The target is a thioesterase family protein from Ferrovibrio sp.

Target sequence: MARLPQFDDMPDGLLRILRRRVPAKWIDHNGHMNVAAYLAAFDAGICRFCNGYGIGPLQKPVSGRTIYVGEAHLVYRREIQRDAAIEIGLQLLGLTDRRLRVFLSMYETGEAQPAAYNEQLAVCVDTSTHRPAPWPEAAAARLEALRLHHASLPMPRHAGRGIQSPEAVAKPVPAAQ

Starting minibinder sequence: SLAEIKRFLRSGPRSFPDLRPVEIRASADGPVTPPSDADGEVHLTVRNERGTDRTPLDIVEEVLARD

Here is the predicted structure of the unmutated complex.
């Protein structure tokens, strides 16, 4: 039985996928986290999310499924200082039988406003055919539960910026309310 | 240029306030500027055009490793 990462919610309802200190190797000579390091932190959080939901590297040898991230769009809002602690929250914006759209927000611990955003559009792929394929069955159920859990969250104002192919992903909560 | 992209990726985002959004592609074709933000926020777009399981971080690290 594989052990999976577990997550709690942030105060604003986002799934907390990472909490860690910023290591010295992520800091530029001016004492701020460099641009590439933001991606490293987001990737660590995404990897934990995927493993926790049955769609990550831990499951790949058995599931025969991997994830292709087709697009990622980052928005940098403020610098993160040396010795900071960070947290990353995830909102599932869209889910189909083989695609997902997530919006990530990075906070310095204790700050109310995010320091950065990252929106990703990804597809589940069969490792033998290299073609899109449905999520593993158990993972699909867990992802649907997450979609429903997040359905009441507001759409982030930065969502959809820079992402070129959003129509391949089912829209979250209907705008026709 | 590649040198400008490397400096951007290795610097804090506010060190380059005039920098246009940067797009980095899996194919290594060099960047295409994504939409600018009227709020002056810095943007980075990473596209996986080759259909691989490389992460956005993997793509950025390839750019940093180029000569």
């Amino acid at each position: 039985m594989a052990r999976l990462p577990q997550f709690d919610d942030m105060p604003d309802g986002l799934l907390r996928i990472l909490r860690r200190r910023v290591p010295a190797k992520w800091i530029d000579h001016n004492g701020h986290m460099n641009v590439a390091a933001y991606l490293a932190a987001f990737d660590a959080g995404i990897c934990r999310f995927c493993n926790g939901y049955g769609i990550g590297p831990l499951q790949k040898p058995v599931s025969g499924r991997t994830i292709y991230v087709g697009e990622a769009h980052l928005v940098y809002r403020r610098e993160i200082q040396r010795d900071a602690a960070i947290e990353i929250g995830l909102q599932l914006l869209g889910l189909t039988d083989r695609r997902l759209r997530v919006f990530l927000s990075m906070y310095e611990t204790g700050e109310a406003q995010p320091a950065a955003y990252n929106e990703q559009l990804a597809v589940c792929v069969d490792t033998s055919t290299h073609r899109p394929a449905p999520w593993p069955e158990a993972a699909a159920a867990r992802l649907e539960a997450l979609r429903l859990h997040h359905a009441s969250l507001p759409m982030p104002r930065h969502a959809g910026r820079g992402i070129q192919s959003p129509e391949a992903v089912a829209k979250p909560v209907p705008a026709a309310q | 240029s590649l040198a400008e992209i490397k400096r951007f990726l290795r610097s804090g985002p506010r060190s380059f306030p005039d920098l246009r959004p940067v797009e980095i592609r899996a194919s290594a074709d060099g960047p295409v500027t994504p939409p600018s933000d009227a709020d002056g926020e810095v943007h980075l777009t990473v596209r996986n055009e080759r259909g691989t399981d490389r992460t956005p971080l993997d793509i950025v690290e390839e750019v940093l490793a180029r000569d």

All structures and effects on binding described here were computed, not measured.

The first mutant carried Val60Thr. In the binder's second helix, Val60 rested against target Leu39. The change was predicted to hurt binding, and no reliable pose emerged. Threonine is about the size of valine but trades a methyl for a hydroxyl, which probably suited the nonpolar leucine poorly. The starting design remained the current lead.

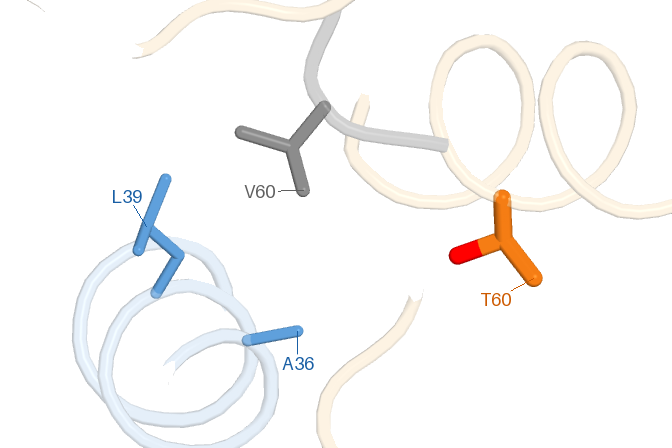
Val60Thr near target Ala36 and Leu39, with the old side chain gray, the new one orange and target residues blue. Dashes in these pictures mark polar contacts in a single prediction; the text goes by what most predictions agree on, which may be fewer bonds.

Next came Val42Glu+Thr52Phe+Leu57His. Val42, in the binder's second strand, met target Tyr76 through backbone hydrogen bonding and side-chain contact. The loop residue Thr52 grazed target Tyr68, and Leu57, in the second helix, lay against target Leu39, Ala40 and Asp43. With these changes in place, predicted binding was far weaker than for the current lead. The complex could not be modelled with confidence. Making two nonpolar contact residues polar may have been costly, though their effects could not be separated.

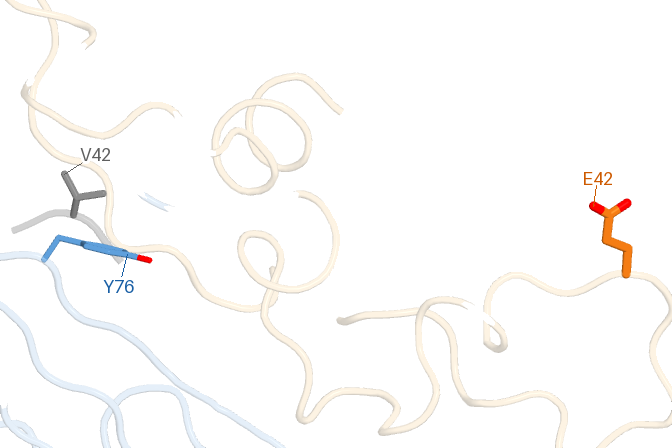
Val42Glu beside target Tyr76.

Glu41Met+Val42Glu+Asn48Ala altered both ends of the second strand. Besides Val42, it replaced Glu41, which touched target Val75, formed a salt bridge with Arg77 and hydrogen-bonded to His158, and the loop residue Asn48, which bonded to the backbone of target Val69 and Gly70. The computed effect on binding was strongly unfavorable, with no dependable pose. Methionine and alanine cannot make the polar side-chain bonds they displaced, but any of the three changes could have been responsible.

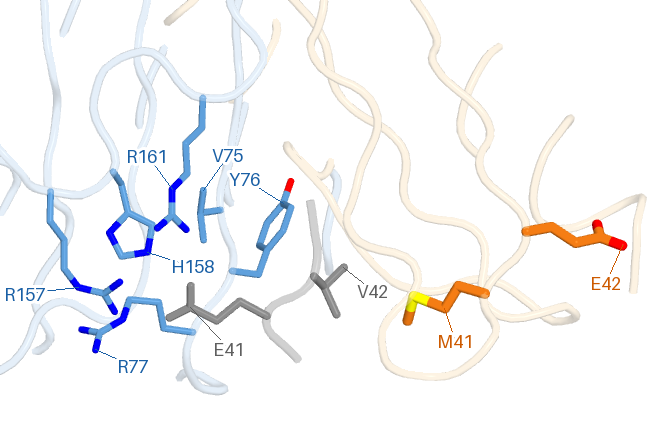
Glu41Met and Val42Glu near target Val75, Tyr76, Arg77 and His158.

Thr52Asp put a negative charge at the loop position that brushed target Tyr68. For this mutant, the predicted affinity improved, and it became the current lead. Asp52 still made only glancing contact. Elsewhere, binder Glu41 gained a salt bridge with target Arg157, while binder Leu44, Gly51 and Asp53 lost interactions with target Leu39, Tyr68 and Lys60, respectively. These contacts did not readily explain the gain.

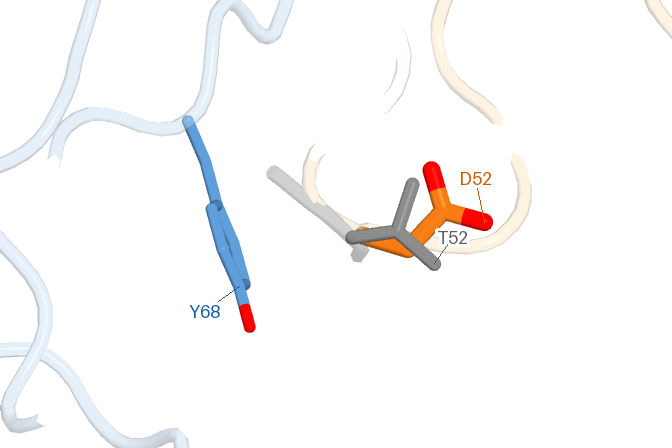
Thr52Asp beside target Tyr68.

Val42Leu+Asp53Glu+Asp67Ser changed the strand residue paired with target Tyr76, a loop residue lying against target Tyr68, and the binder's last residue, which had no steady partner. For predicted binding, the combination was essentially inconsequential, and it was not kept. Leu42 preserved the contacts of valine. The longer Glu53 reached target Lys60 for a salt bridge and Thr66 for a hydrogen bond, but binder Glu41 lost target Arg157 and binder Leu44 lost side-chain contact with target Leu74. Gains and losses may have cancelled.

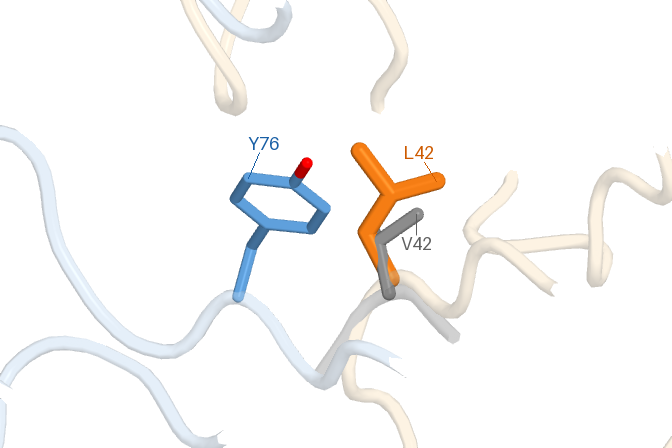
Val42Leu beside target Tyr76.

In Leu9Glu+Asp52Glu+Asp53Glu, the first change fell in the binder's first helix, where Leu9 lightly touched target Val35 and Ala36. The other two lengthened the loop acids near target Tyr68. Together they were predicted to hurt binding severely, and the binder could not be placed reliably. Glu53 had appeared in a neutral mutant, so suspicion fell more on Glu52 or on the new charge at position 9, near a nonpolar patch.

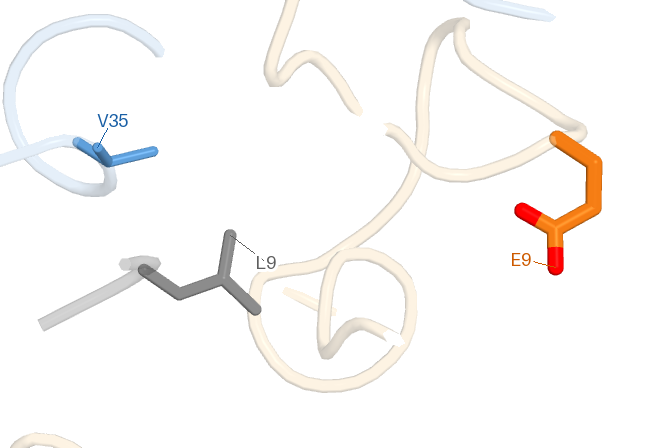
Leu9Glu near target Val35.

Asn48Glu changed only the residue just past the second strand, which lay against target Gly70 and shared backbone hydrogen bonding with it. With Glu48 in place, binding was predicted to be much weaker than for the current lead. No trustworthy pose was found. A longer, charged side chain probably fitted badly where the two backbones came so close.

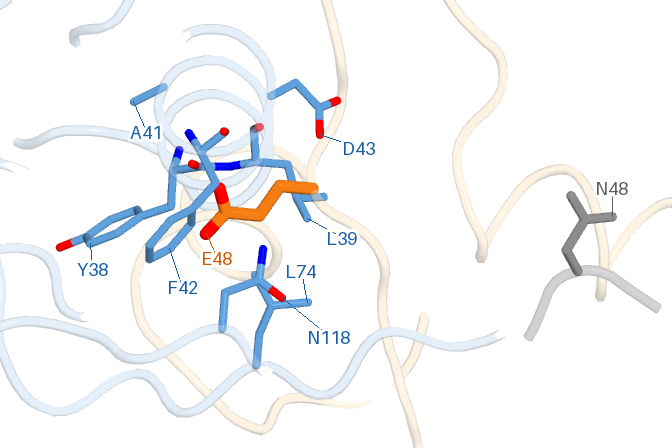
Asn48Glu, shown with target residues including Leu39, Phe42, Asp43 and Leu74.

Pro56Asp replaced a proline in the second helix that nestled against target Val69 and Ala72. Its modelled effect on binding was highly unfavorable, and the pose became uncertain. Aspartate would remove the rigid nonpolar ring and bring a carboxylate against hydrocarbon side chains, a likely penalty because the charge must give up water to sit there.

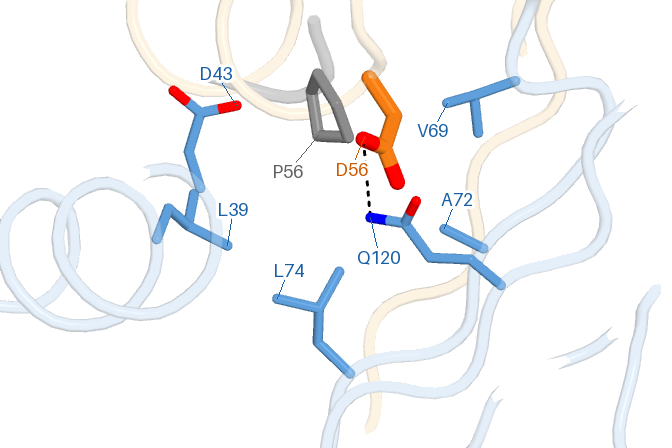
Pro56Asp among target Leu39, Asp43, Val69, Ala72 and Leu74.

Arg14Leu+Pro35Arg+Val42Asn touched three parts of the binder. The loop residue Arg14 hydrogen-bonded to the backbone of target Arg77 and leaned on Glu79. Pro35, in the first strand, had no lasting contact, and Val42 paired with target Tyr76. For this mutant, the predicted affinity improved greatly, and it became the current lead, with Asp52 retained.

Leu14 lay along target Arg77, Arg78 and Glu79, and its backbone bonded to Glu79. Binder Arg35 reached the backbone of target Arg161, while Asn42 kept the backbone pairing with target Tyr76 but not the side-chain contact. Binder Thr45 gained contact with target Glu71, although the salt bridge to target Arg157 and the packing of binder Leu44 against target Leu74 and Tyr76 disappeared. Leucine may have suited the hydrocarbon stems of the charged loop residues, but no change could be credited alone.

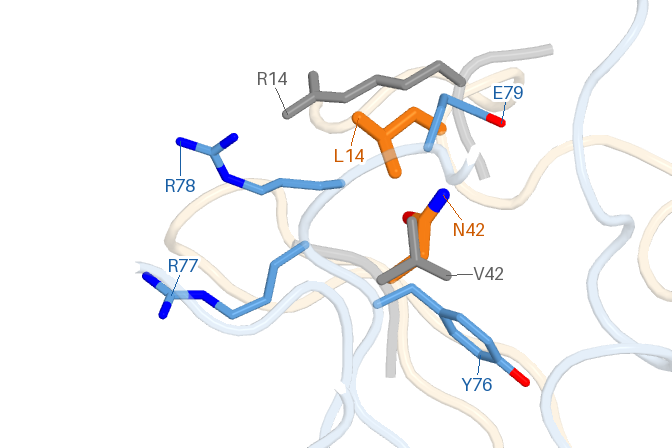
Arg14Leu and Val42Asn beside target Tyr76, Arg77, Arg78 and Glu79.

Leu14Phe placed an aromatic ring where leucine lay along target Arg77, Arg78 and Glu79. For predicted binding, the change was harmful. Phe14 touched the same residues, but its backbone bond to target Glu79 was gone, as was the contact of binder Pro13 with that glutamate. The bulkier ring probably nudged the loop out of position.

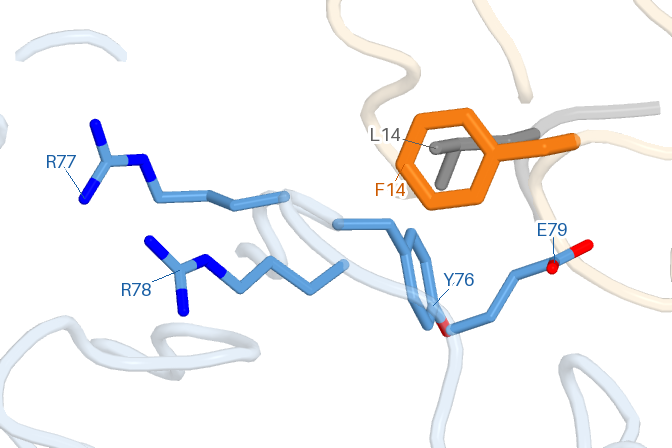
Leu14Phe beside target Arg77, Arg78 and Glu79.

Arg10Met+Glu41Gln+Asn48Pro replaced a first-helix arginine that skimmed target Asp28 and Asn34, the glutamate bridged to target Arg77, and the asparagine bonded to target Val69 and Gly70. The changes were predicted to hurt binding badly and left no credible pose. Two charges were removed, and proline has no backbone NH to donate a hydrogen bond. Position 48 had already proved sensitive, which made it a plausible but unproven cause.

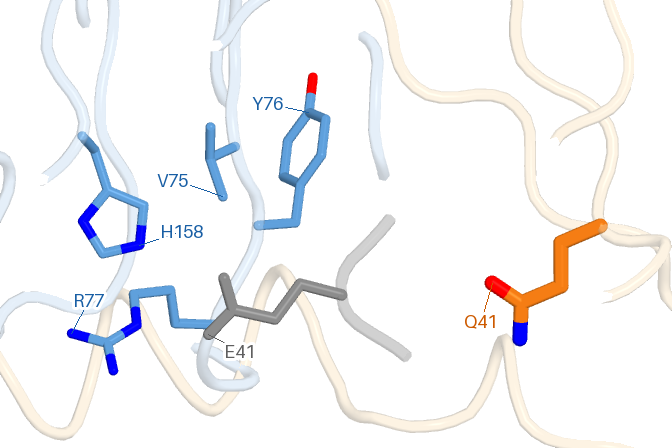
Glu41Gln near target Val75, Tyr76, Arg77 and His158.

Leu44Phe enlarged a residue in the middle of the second strand, whose backbone paired with target Leu74. With Phe44 in place, computed binding was far weaker than for the current lead. The ring kept the pairing and touched target Val35, Leu39, Leu74 and Tyr76, and other contacts appeared with target Arg161 and Gly162. However, binder Phe8 and Leu9 lost their hold on target Val35, and binder Leu14 lost its bond to target Glu79. The ring seemed to gain its contacts by displacing the first helix and the loop after it.

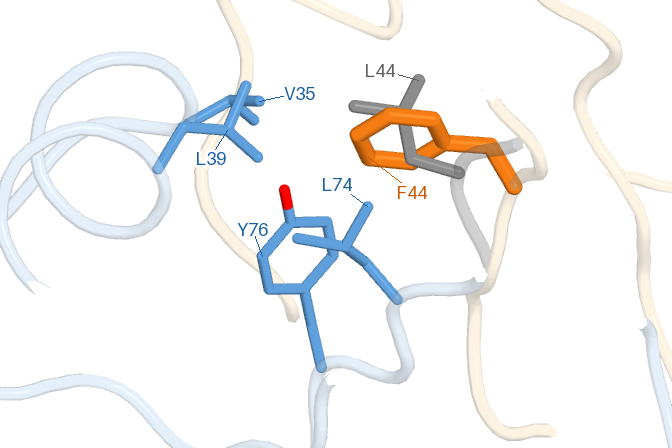
Leu44Phe among target Val35, Leu39, Leu74 and Tyr76.

Pro13Leu changed the loop proline seated among target Val35, Tyr38, Tyr76 and Glu79. The predicted effect on binding was markedly unfavorable. Leu13 touched target Tyr76, Arg78 and Glu79 but no longer Val35 or Tyr38. Binder Phe8 picked up target Tyr76, while binder Leu9 lost its bond to target Val35 and binder Leu14 slipped off target Arg77. Proline probably both fitted this hollow and held the loop in shape.

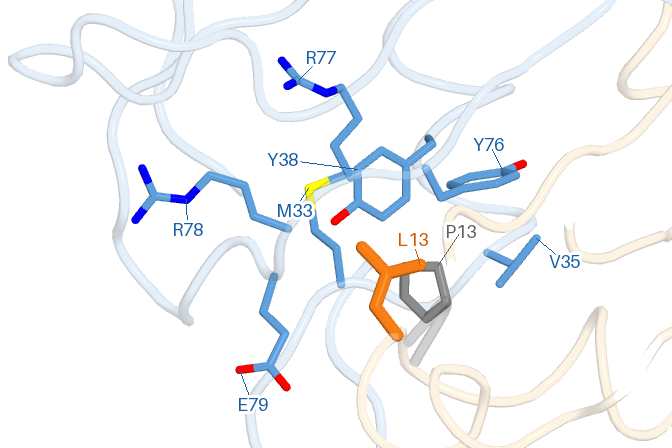
Pro13Leu among target Val35, Tyr38, Tyr76, Arg78 and Glu79.

Arg35Lys+Arg47Glu+Asp52Gln altered the arginine bonded to the backbone of target Arg161, a second-strand arginine resting on target Glu71, and the aspartate near target Tyr68. For this mutant, the predicted affinity declined steeply, and no arrangement of the complex was convincing. Glu47 might have been repelled by target Glu71, but the mutant also replaced two residues acquired in earlier gains, so the cause stayed unresolved.

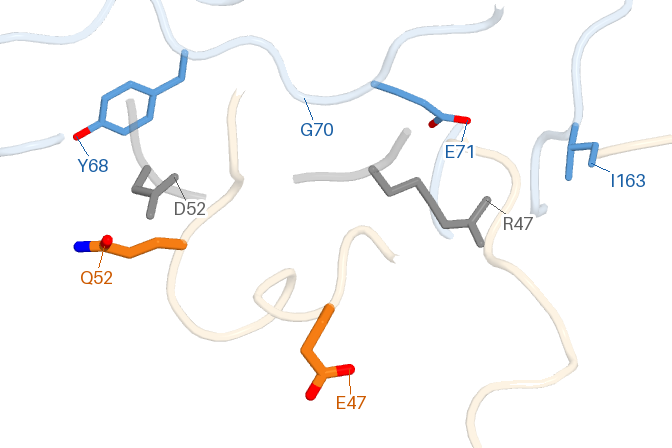
Arg47Glu and Asp52Gln near target Tyr68, Gly70 and Glu71.

Glu41Asn+Gly51Ala+Leu57Phe changed the partner of target Val75, Arg77 and His158, a loop glycine at the fringe of target Tyr68, and the leucine against target Leu39, Ala40 and Asp43. For binding, the combination was predicted to make little difference, and it was not carried forward. Asn41 only grazed target Val75 and Tyr76, Ala51 stayed peripheral, and Phe57 kept the partners of leucine. Binder Ser15 and Thr55 gained hydrogen bonds to target Glu79 and Asp43, respectively, and binder Leu44 regained target Leu39. These may have offset the lost salt bridge, which appeared dispensable in this setting.

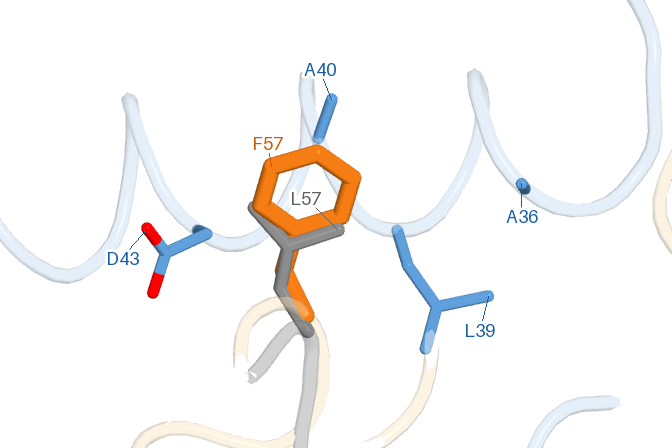
Leu57Phe beside target Ala36, Leu39, Ala40 and Asp43.

Arg10Ser shortened the first-helix residue that only lightly met target Asp28 and Asn34. The change was predicted to hurt binding greatly. Ser10 had no steady contact, and the binder shifted. Although binder Leu57 gained target Ala36, binder Phe8 left target Val35, and binder Leu9 lost its backbone bonds to target Val35 and Ala36. Arginine may have helped to position the helix, perhaps through attraction to target Asp28, though its slight contacts alone did not explain so large a loss.

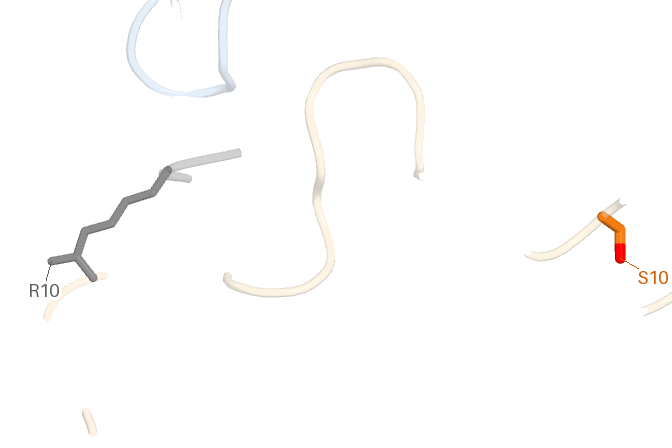
Arg10Ser, with no target residue close enough to be drawn.

Val46Asp changed a second-strand residue whose backbone paired with target Ala72. With Asp46 in place, expected binding was far weaker than for the current lead, and the model settled on no reliable pose. Valine favors strand structure, whereas aspartate does not and is costly to bury, so the pairing was probably undermined.

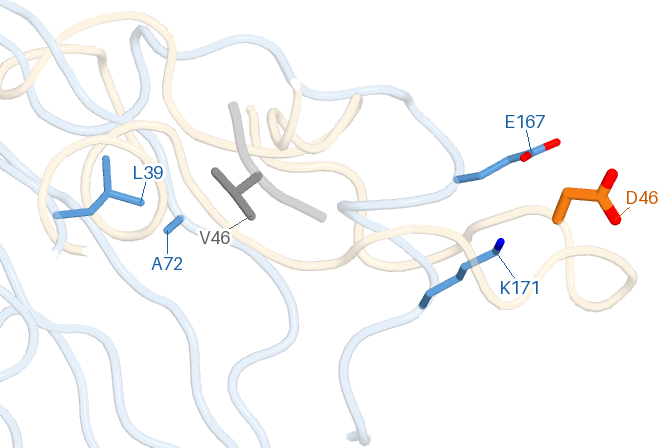
Val46Asp near target Leu39 and Ala72.

Ser11Glu altered the loop residue just after the first helix, which was hydrogen-bonded backbone to backbone with target Val35. Its predicted effect on binding was unfavorable. Glu11 kept that bond but brought its negative charge close to target Asp28. Binder Leu9 lost its bond to target Val35, and binder Pro13 and Leu14 lost interactions with target Glu79. Repulsion between the acids probably disturbed the whole segment.

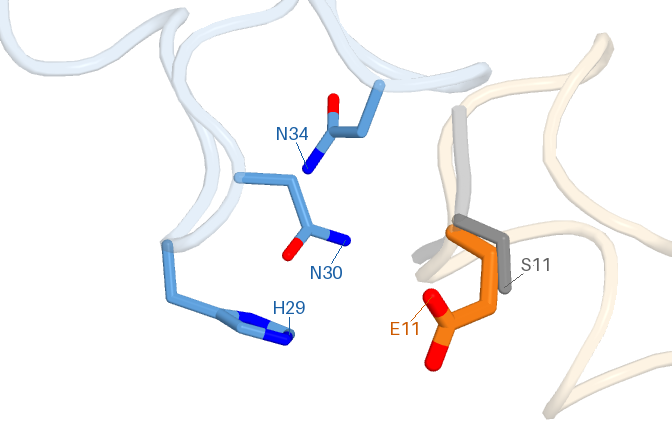
Ser11Glu near target His29, Asn30 and Asn34.

The best design overall was therefore Arg14Leu+Pro35Arg+Val42Asn+Thr52Asp. It was predicted to bind far better than the starting design, with a confidently modelled interface.

Final sequence: SLAEIKRFLRSGPLSFPDLRPVEIRASADGPVTPRSDADGENHLTVRNERGDDRTPLDIVEEVLARD

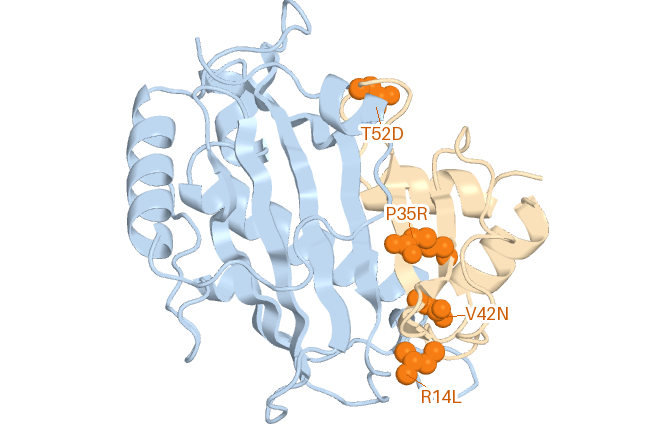
The final complex, with the target pale blue, the binder pale orange and the side chains that differ from the start as orange spheres.

Against this target, the predictions favored a binder strand paired through its backbone with target Gly70, Ala72, Leu74 and Tyr76. Along and just beyond that strand, they favored leucine over a larger ring at binder position 44, valine over aspartate at 46, and asparagine at 48. Positions 41 and 42 were more forgiving, each accepting asparagine in combination with other changes. The second helix did best with nonpolar side chains: Pro56 against target Val69 and Ala72, and Val60 and leucine or phenylalanine at 57 against target Leu39.

Near target Val35, the predictions favored keeping binder Phe8 in contact and the backbone bonds of residues 9 and 11 intact, with arginine at 10, a small uncharged residue at 11, proline at 13 and leucine rather than phenylalanine at 14. Binder Asp52 helped for unclear reasons, and Arg35 came with the largest gain without being tested alone. The features to avoid were polar groups against the target's nonpolar patches, an acid near target Asp28, and extra bulk that won local contacts at the expense of backbone hydrogen bonds.